# Substitutions in a minibinder against a putative D-xylose repressor

The target is a putative D-xylose utilization operon transcriptional repressor.

Target sequence: MSAESKSQQAYRFVRERIDDGRYVPGYRLVLGQIARELDVSVVPVREAIRLLEAEGLVTYERNVGAQVALVKETEYLHTMQTLALVEGYATALASGSITPDQLRRAREVNERMRRTLDDFDPHRFTELNLEFHSILFESCPNPHVLDLVRRGWNRMKVLRDSSFSFVPGRARESVAEHARIIELIEQGADELEIELAARRHRTATLDAVLAYQSEHKTPATDAASAPTTTEPAPEPGDAAAASASNLEATA

Starting binder sequence: GEMTGWERRHARLRQQIAQLRQVAADIEQELRELRAAGRPRDEARIPALERKLRALEFQIFLAQEALKQ

All structures and binding effects are computed predictions, not measurements.

Trial 1. Calculations indicate that alanine in place of Gln59, in binder helix 2, is neutral toward complex formation. Alanine keeps the contact with target Pro25 but loses a hydrogen bond to the backbone of target Val71, and the binder shifts. The starting design remains the reference.

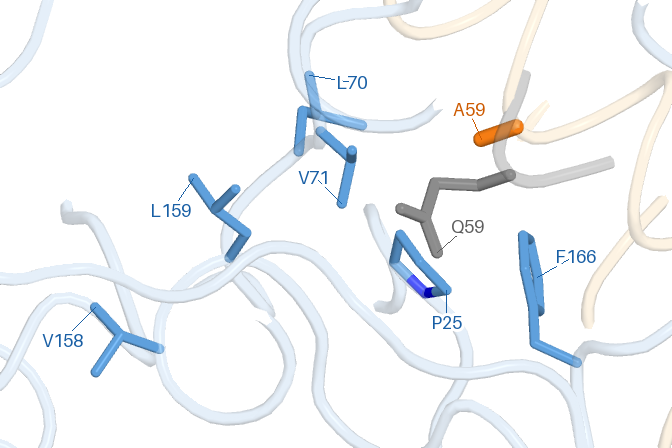
Position 59 near target Pro25 and Val71, with the old glutamine gray, the new alanine orange and target residues blue. Each close-up shows one of several predicted models, with close polar atoms joined by dashes; the text follows the consensus of the predictions, so the two can differ.

Trial 2. The variant with tyrosine in place of Arg9, in binder helix 1, is predicted to bind far better and becomes the reference. Arginine rests against target Pro122; tyrosine also reaches target Phe120 and hydrogen-bonds to the backbone of target Val167. A ring with a polar tip probably suits this nonpolar patch better than a charge does.

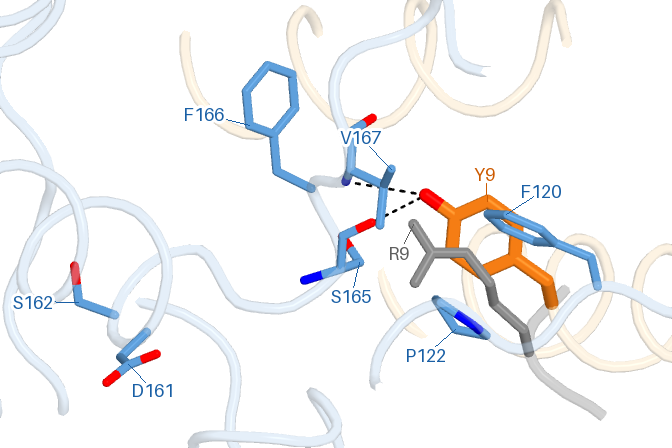
Tyrosine in place of Arg9, with target Phe120, Pro122 and Val167.

Trial 3. Isoleucine, arginine and alanine in place of Lys52, Phe58 and Leu62, all in helix 2, are predicted to underperform the reference and are discarded. Ile52 loses a salt bridge to target Glu61. Arg58 pairs with target Glu73 but abandons target Tyr76, Val209 and Tyr212, Ala62 makes little contact, and the binder repositions. Lost nonpolar packing is a plausible cause, though no substitution is isolated.

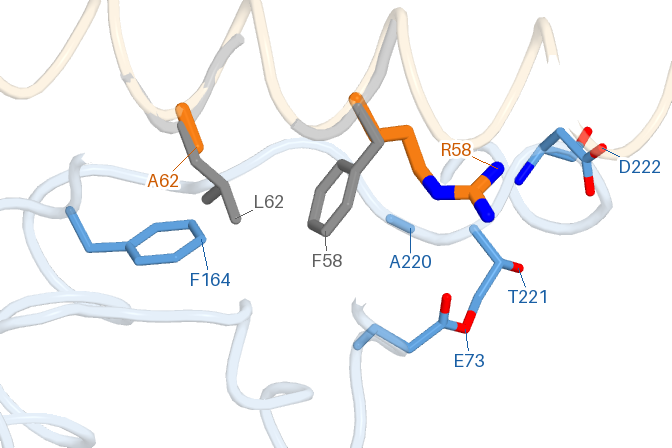
Arginine and alanine in place of Phe58 and Leu62, near target Glu73 and Phe164, with the old binder superimposed on the new pose.

Trial 4. Methionine in place of Leu20, in helix 1, is classed as neutral for predicted affinity, so the reference stands. Both side chains cover target Val24 and Pro25. Methionine also reaches target Phe164, but binder Arg12 loses that contact, which may offset any benefit.

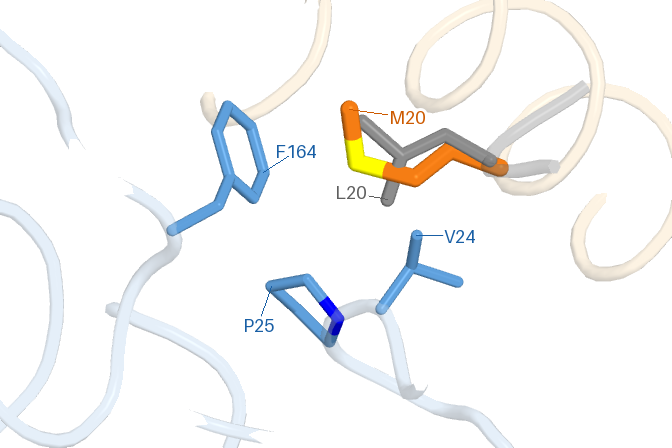
Methionine in place of Leu20, with target Val24, Pro25 and Phe164.

Trial 5. Taken on its own, glycine in place of Ala63, in helix 2, appears neutral for modelled binding and is not kept. Alanine only grazes target Ser165 and glycine has no consistent partner, so there is probably little to lose.

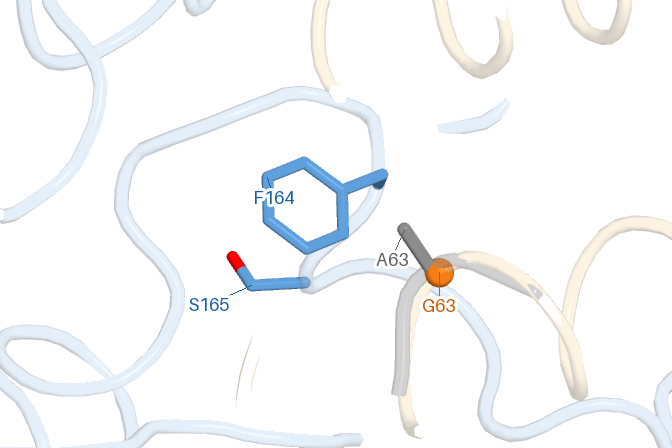
Glycine in place of Ala63, near target Phe164 and Ser165.

Trial 6. Calculations indicate that arginine in place of Lys52 and tyrosine in place of Phe61, both in helix 2, disfavor complex formation; neither is kept. Arg52 preserves the salt bridge to target Glu61 and adds hydrogen bonds to target Thr59 and Gln67. Tyr61 bonds to the backbone of target Ala208 but loses target Val209, while binder Phe58 loses its backbone hydrogen bond to target Tyr212. The new polar contacts may not repay these losses.

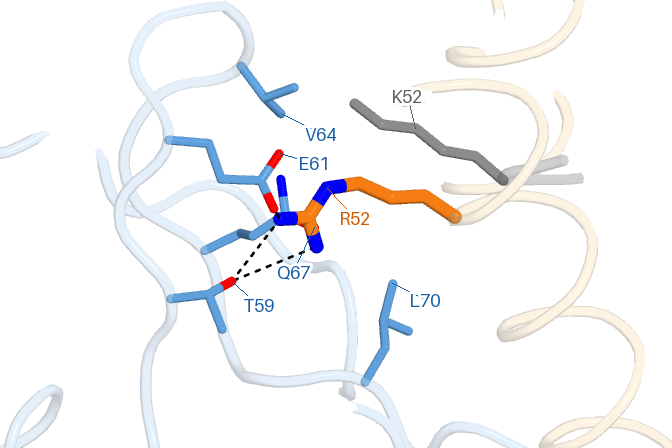
Arginine in place of Lys52, with target Thr59, Glu61 and Gln67.

Trial 7. The variant with tryptophan in place of Arg12, in helix 1, and asparagine in place of Gln59 is predicted to bind better and becomes the reference. Trp12 keeps target Phe164, adds target Val167 and hydrogen-bonds to the backbone of target Asp20. The shorter amide of Asn59 trades target Pro25 for Leu70 and bonds to the backbone of target Val71. Either substitution could supply the gain.

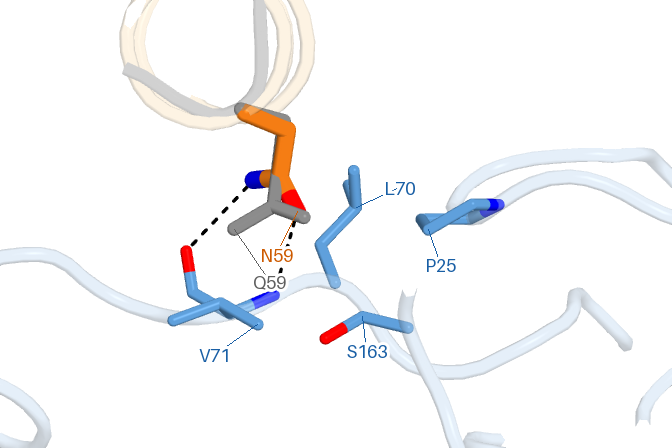
Asparagine in place of Gln59, with target Pro25, Leu70 and Val71.

Trial 8. Methionine in place of Leu20, now alongside binder Trp12 and Asn59, is predicted to outperform the reference and is carried forward. It meets target Val24 and Pro25 just as leucine does, and some interactions elsewhere disappear, so the contacts do not explain the gain. The contrast with trial 4 suggests that its value depends on the surrounding sequence.

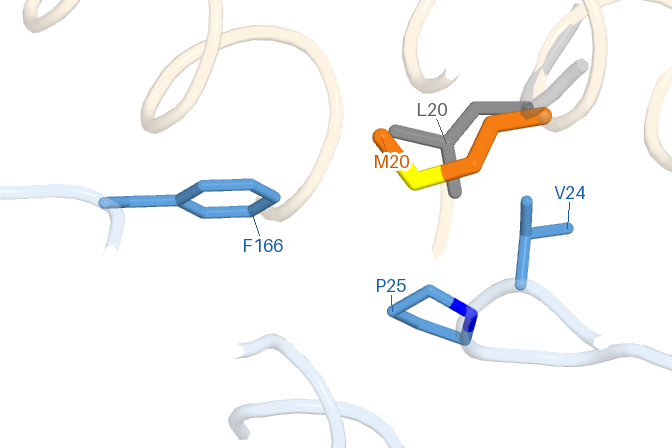
Methionine in place of Leu20, with target Val24, Pro25 and Phe166.

Trial 9. Tyrosine in place of Arg8, in helix 1, with phenylalanine and leucine in place of Leu62 and Ala63, is classed as neutral for predicted affinity. Position 8 loses a marginal contact with target Asp119, position 62 moves from target Val71 to Tyr76, and Leu63 reaches target Phe164. Binder Phe58 loses target Tyr76, so the added bulk may merely redistribute packing. The reference stands.

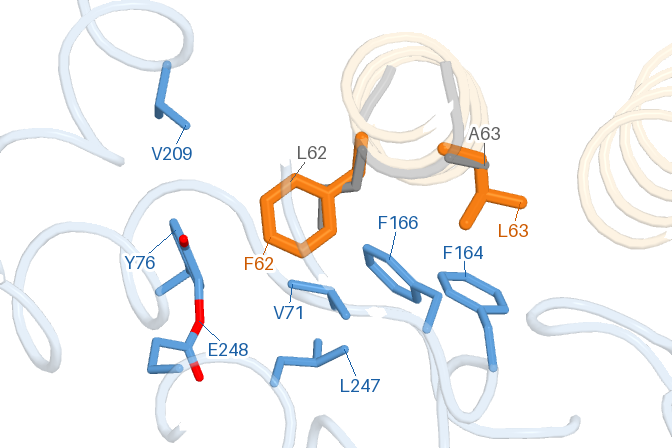
Phenylalanine and leucine in place of Leu62 and Ala63, with target Val71, Tyr76 and Phe164.

Trial 10. By itself, valine in place of Leu56, in helix 2, appears neutral for modelled binding and is not adopted. Both lie against target Leu70, so the smaller aliphatic side chain seems sufficient.

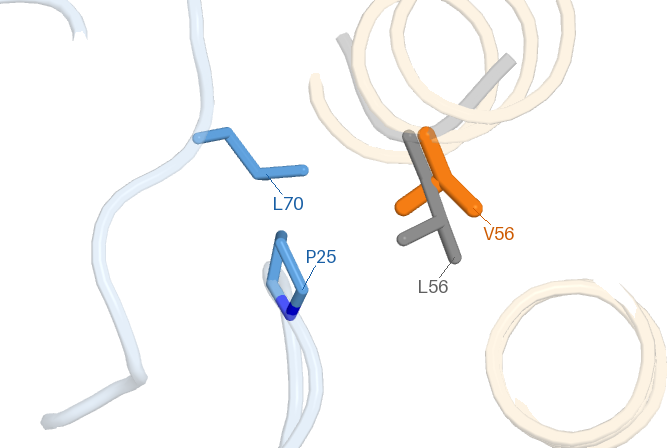
Valine in place of Leu56, near target Pro25 and Leu70.

Trial 11. Calculations indicate that leucine in place of Ala66, late in helix 2, is neutral toward complex formation. Contact passes from target Phe166 to Val167, apparently an even exchange of nonpolar partners. The reference is unchanged.

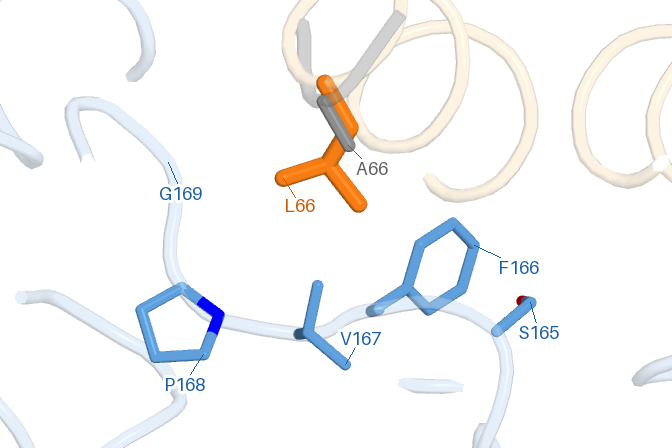
Leucine in place of Ala66, with target Phe166 and Val167.

Trial 12. The variant with glycine in place of Phe58 is predicted to bind worse and is dropped. Phenylalanine sits among target Val71, Lys72, Glu73, Tyr76, Val209 and Tyr212, whereas glycine only brushes Glu73 and Tyr212. This substitution isolates position 58 and suggests that filling this largely nonpolar site matters.

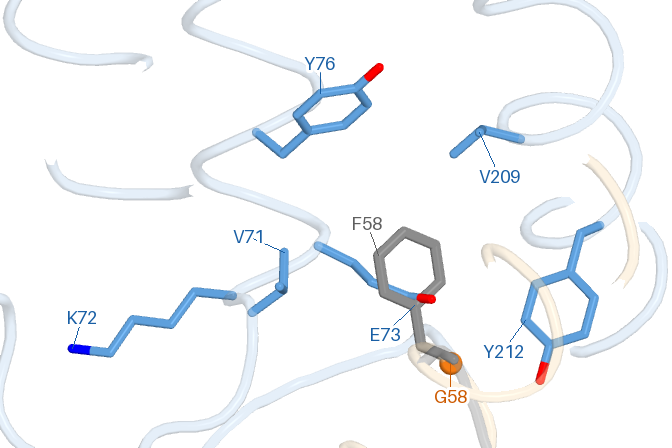
Glycine in place of Phe58, with target Glu73, Tyr76, Val209 and Tyr212.

Trial 13. Aspartate in place of Gln69, at the binder's C-terminus, is predicted to match the reference and is not kept. Hydrogen bonds to the target backbone persist at Arg170 and Ala171 but vanish at Val167 and Pro168, and the new negative charge lies near target Glu173. Added packing against target Arg170 and Ala171 may compensate.

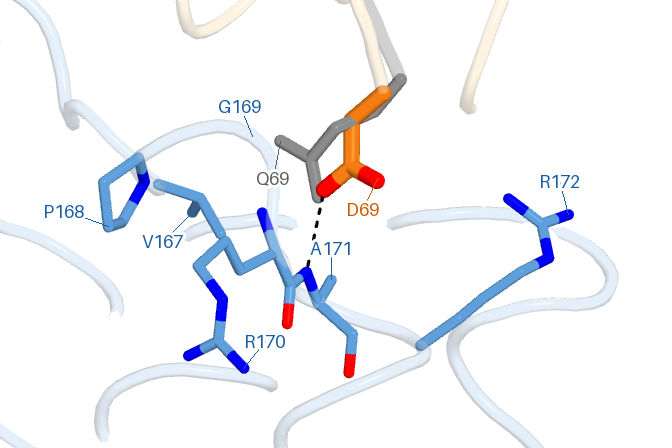
Aspartate in place of Gln69, beside target Val167 through Arg172.

Trial 14. Leucine in place of Arg45, in helix 2, with valine in place of Phe58, is classed as sharply reducing predicted affinity and is rejected. Leu45 removes a like charge near target Arg28 but forfeits a hydrogen bond to the backbone of target Asn63. Val58 retains only target Glu73, and binder Asn59 and Leu62 also lose contacts. Valine is probably too small for the site, although its share of the loss is unresolved.

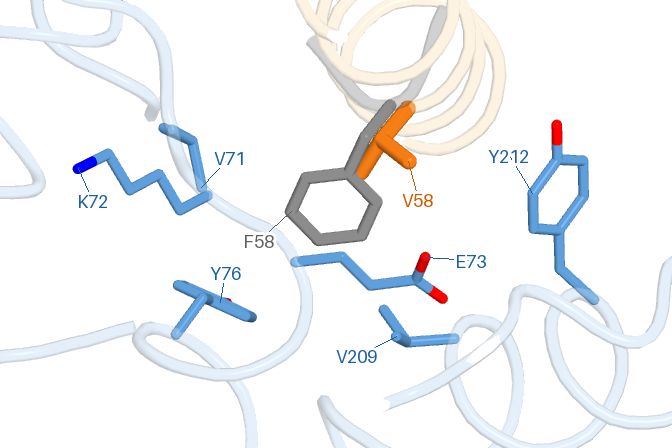
Valine in place of Phe58, with target Val71, Glu73, Tyr76 and Tyr212.

Trial 15. Taken together, glycine in place of Gln19, in helix 1, and proline and arginine in place of Ala44 and Glu57, in helix 2, appear to favor modelled binding. This variant becomes the reference. Gly19 largely withdraws from target Val24, while positions 44 and 57 still only skim target Asn63 and Tyr212, respectively. These contacts do not explain the gain. It may be indirect, since binder Trp12 now reaches target Asp19, and binder Gln15 meets target Gly21 and hydrogen-bonds to the backbone of target Asp20.

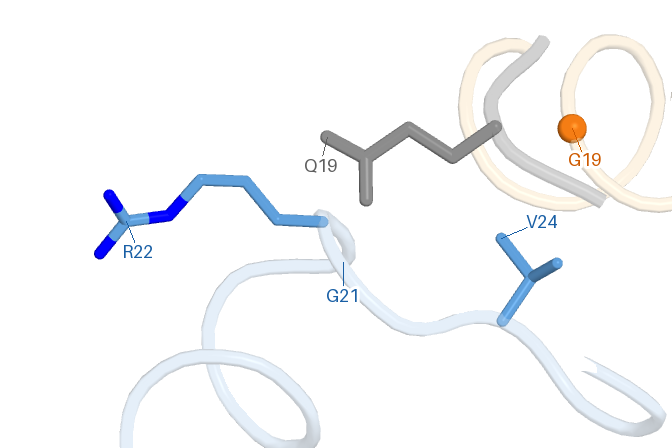
Glycine in place of Gln19, near target Gly21, Arg22 and Val24.

Trial 16. Calculations indicate that aspartate in place of Arg57 is neutral toward complex formation, so arginine stays. Aspartate turns a glancing contact with target Tyr212 into packing and a hydrogen bond, perhaps recovering no more than the cost of displacing water.

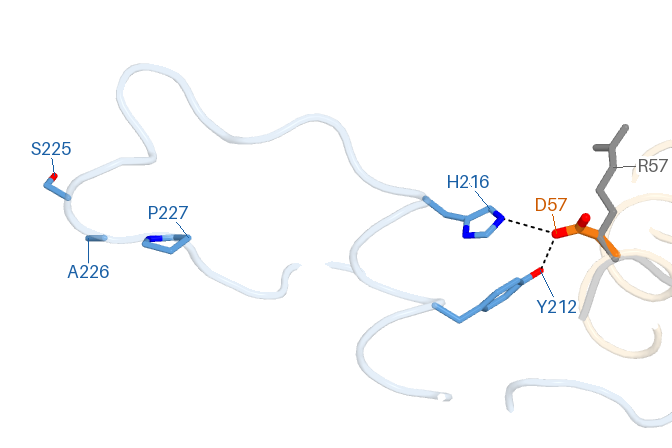
Aspartate in place of Arg57, near target Tyr212 and His216.

Trial 17. The variant with phenylalanine in place of Trp12 shows neither gain nor loss in predicted binding, and tryptophan stays. Phenylalanine keeps target Asp20 and Gly21 and exchanges target Asp19 for Phe164. Either ring seems able to cover this surface.

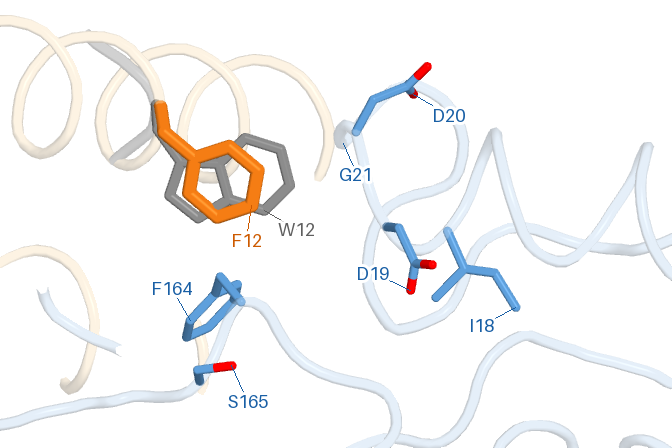
Phenylalanine in place of Trp12, with target Asp19, Asp20, Gly21 and Phe164.

The best design overall is the trial 15 variant, which carries Tyr9, Trp12, Gly19, Met20, Pro44, Arg57 and Asn59. It is predicted to bind far better than the start, and its interface is modelled with confidence.

Final binder sequence: GEMTGWERYHAWLRQQIAGMRQVAADIEQELRELRAAGRPRDEPRIPALERKLRALRFNIFLAQEALKQ

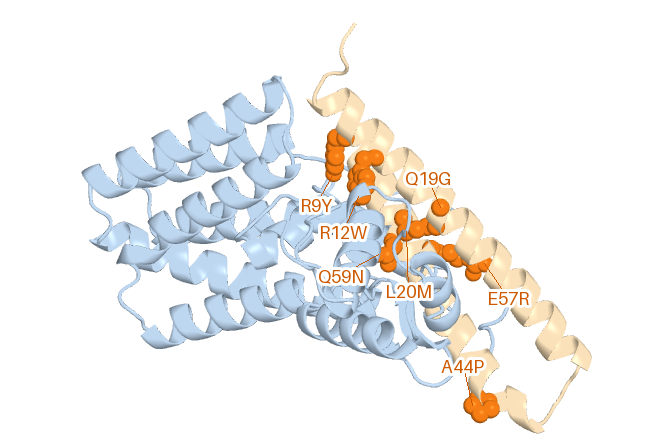
The final complex, with the target pale blue, the binder pale orange and side chains that differ from the start as orange spheres.

The predictions favor aromatic anchors on both binder helices: tyrosine at position 9, against target Phe120 and Pro122, and phenylalanine at 58, among target Tyr76, Val209 and Tyr212. They also favor methionine at 20, over target Val24 and Pro25, once Trp12 and Asn59 are present. Those two, a ring and a short amide that bonds to the target backbone, are supported only as a pair, and phenylalanine serves about as well at 12. Gly19, Pro44 and Arg57 are likewise supported only as a set.

The main thing to avoid is a small or charged side chain at binder position 58, since every variant lacking that ring is predicted to bind worse. Replacing binder Arg45, Lys52 or Phe61 warrants caution, although those losses arise only in combinations. Added bulk at binder positions 62, 63 and 66, or an extra hydrogen bond from 57, brings no predicted advantage.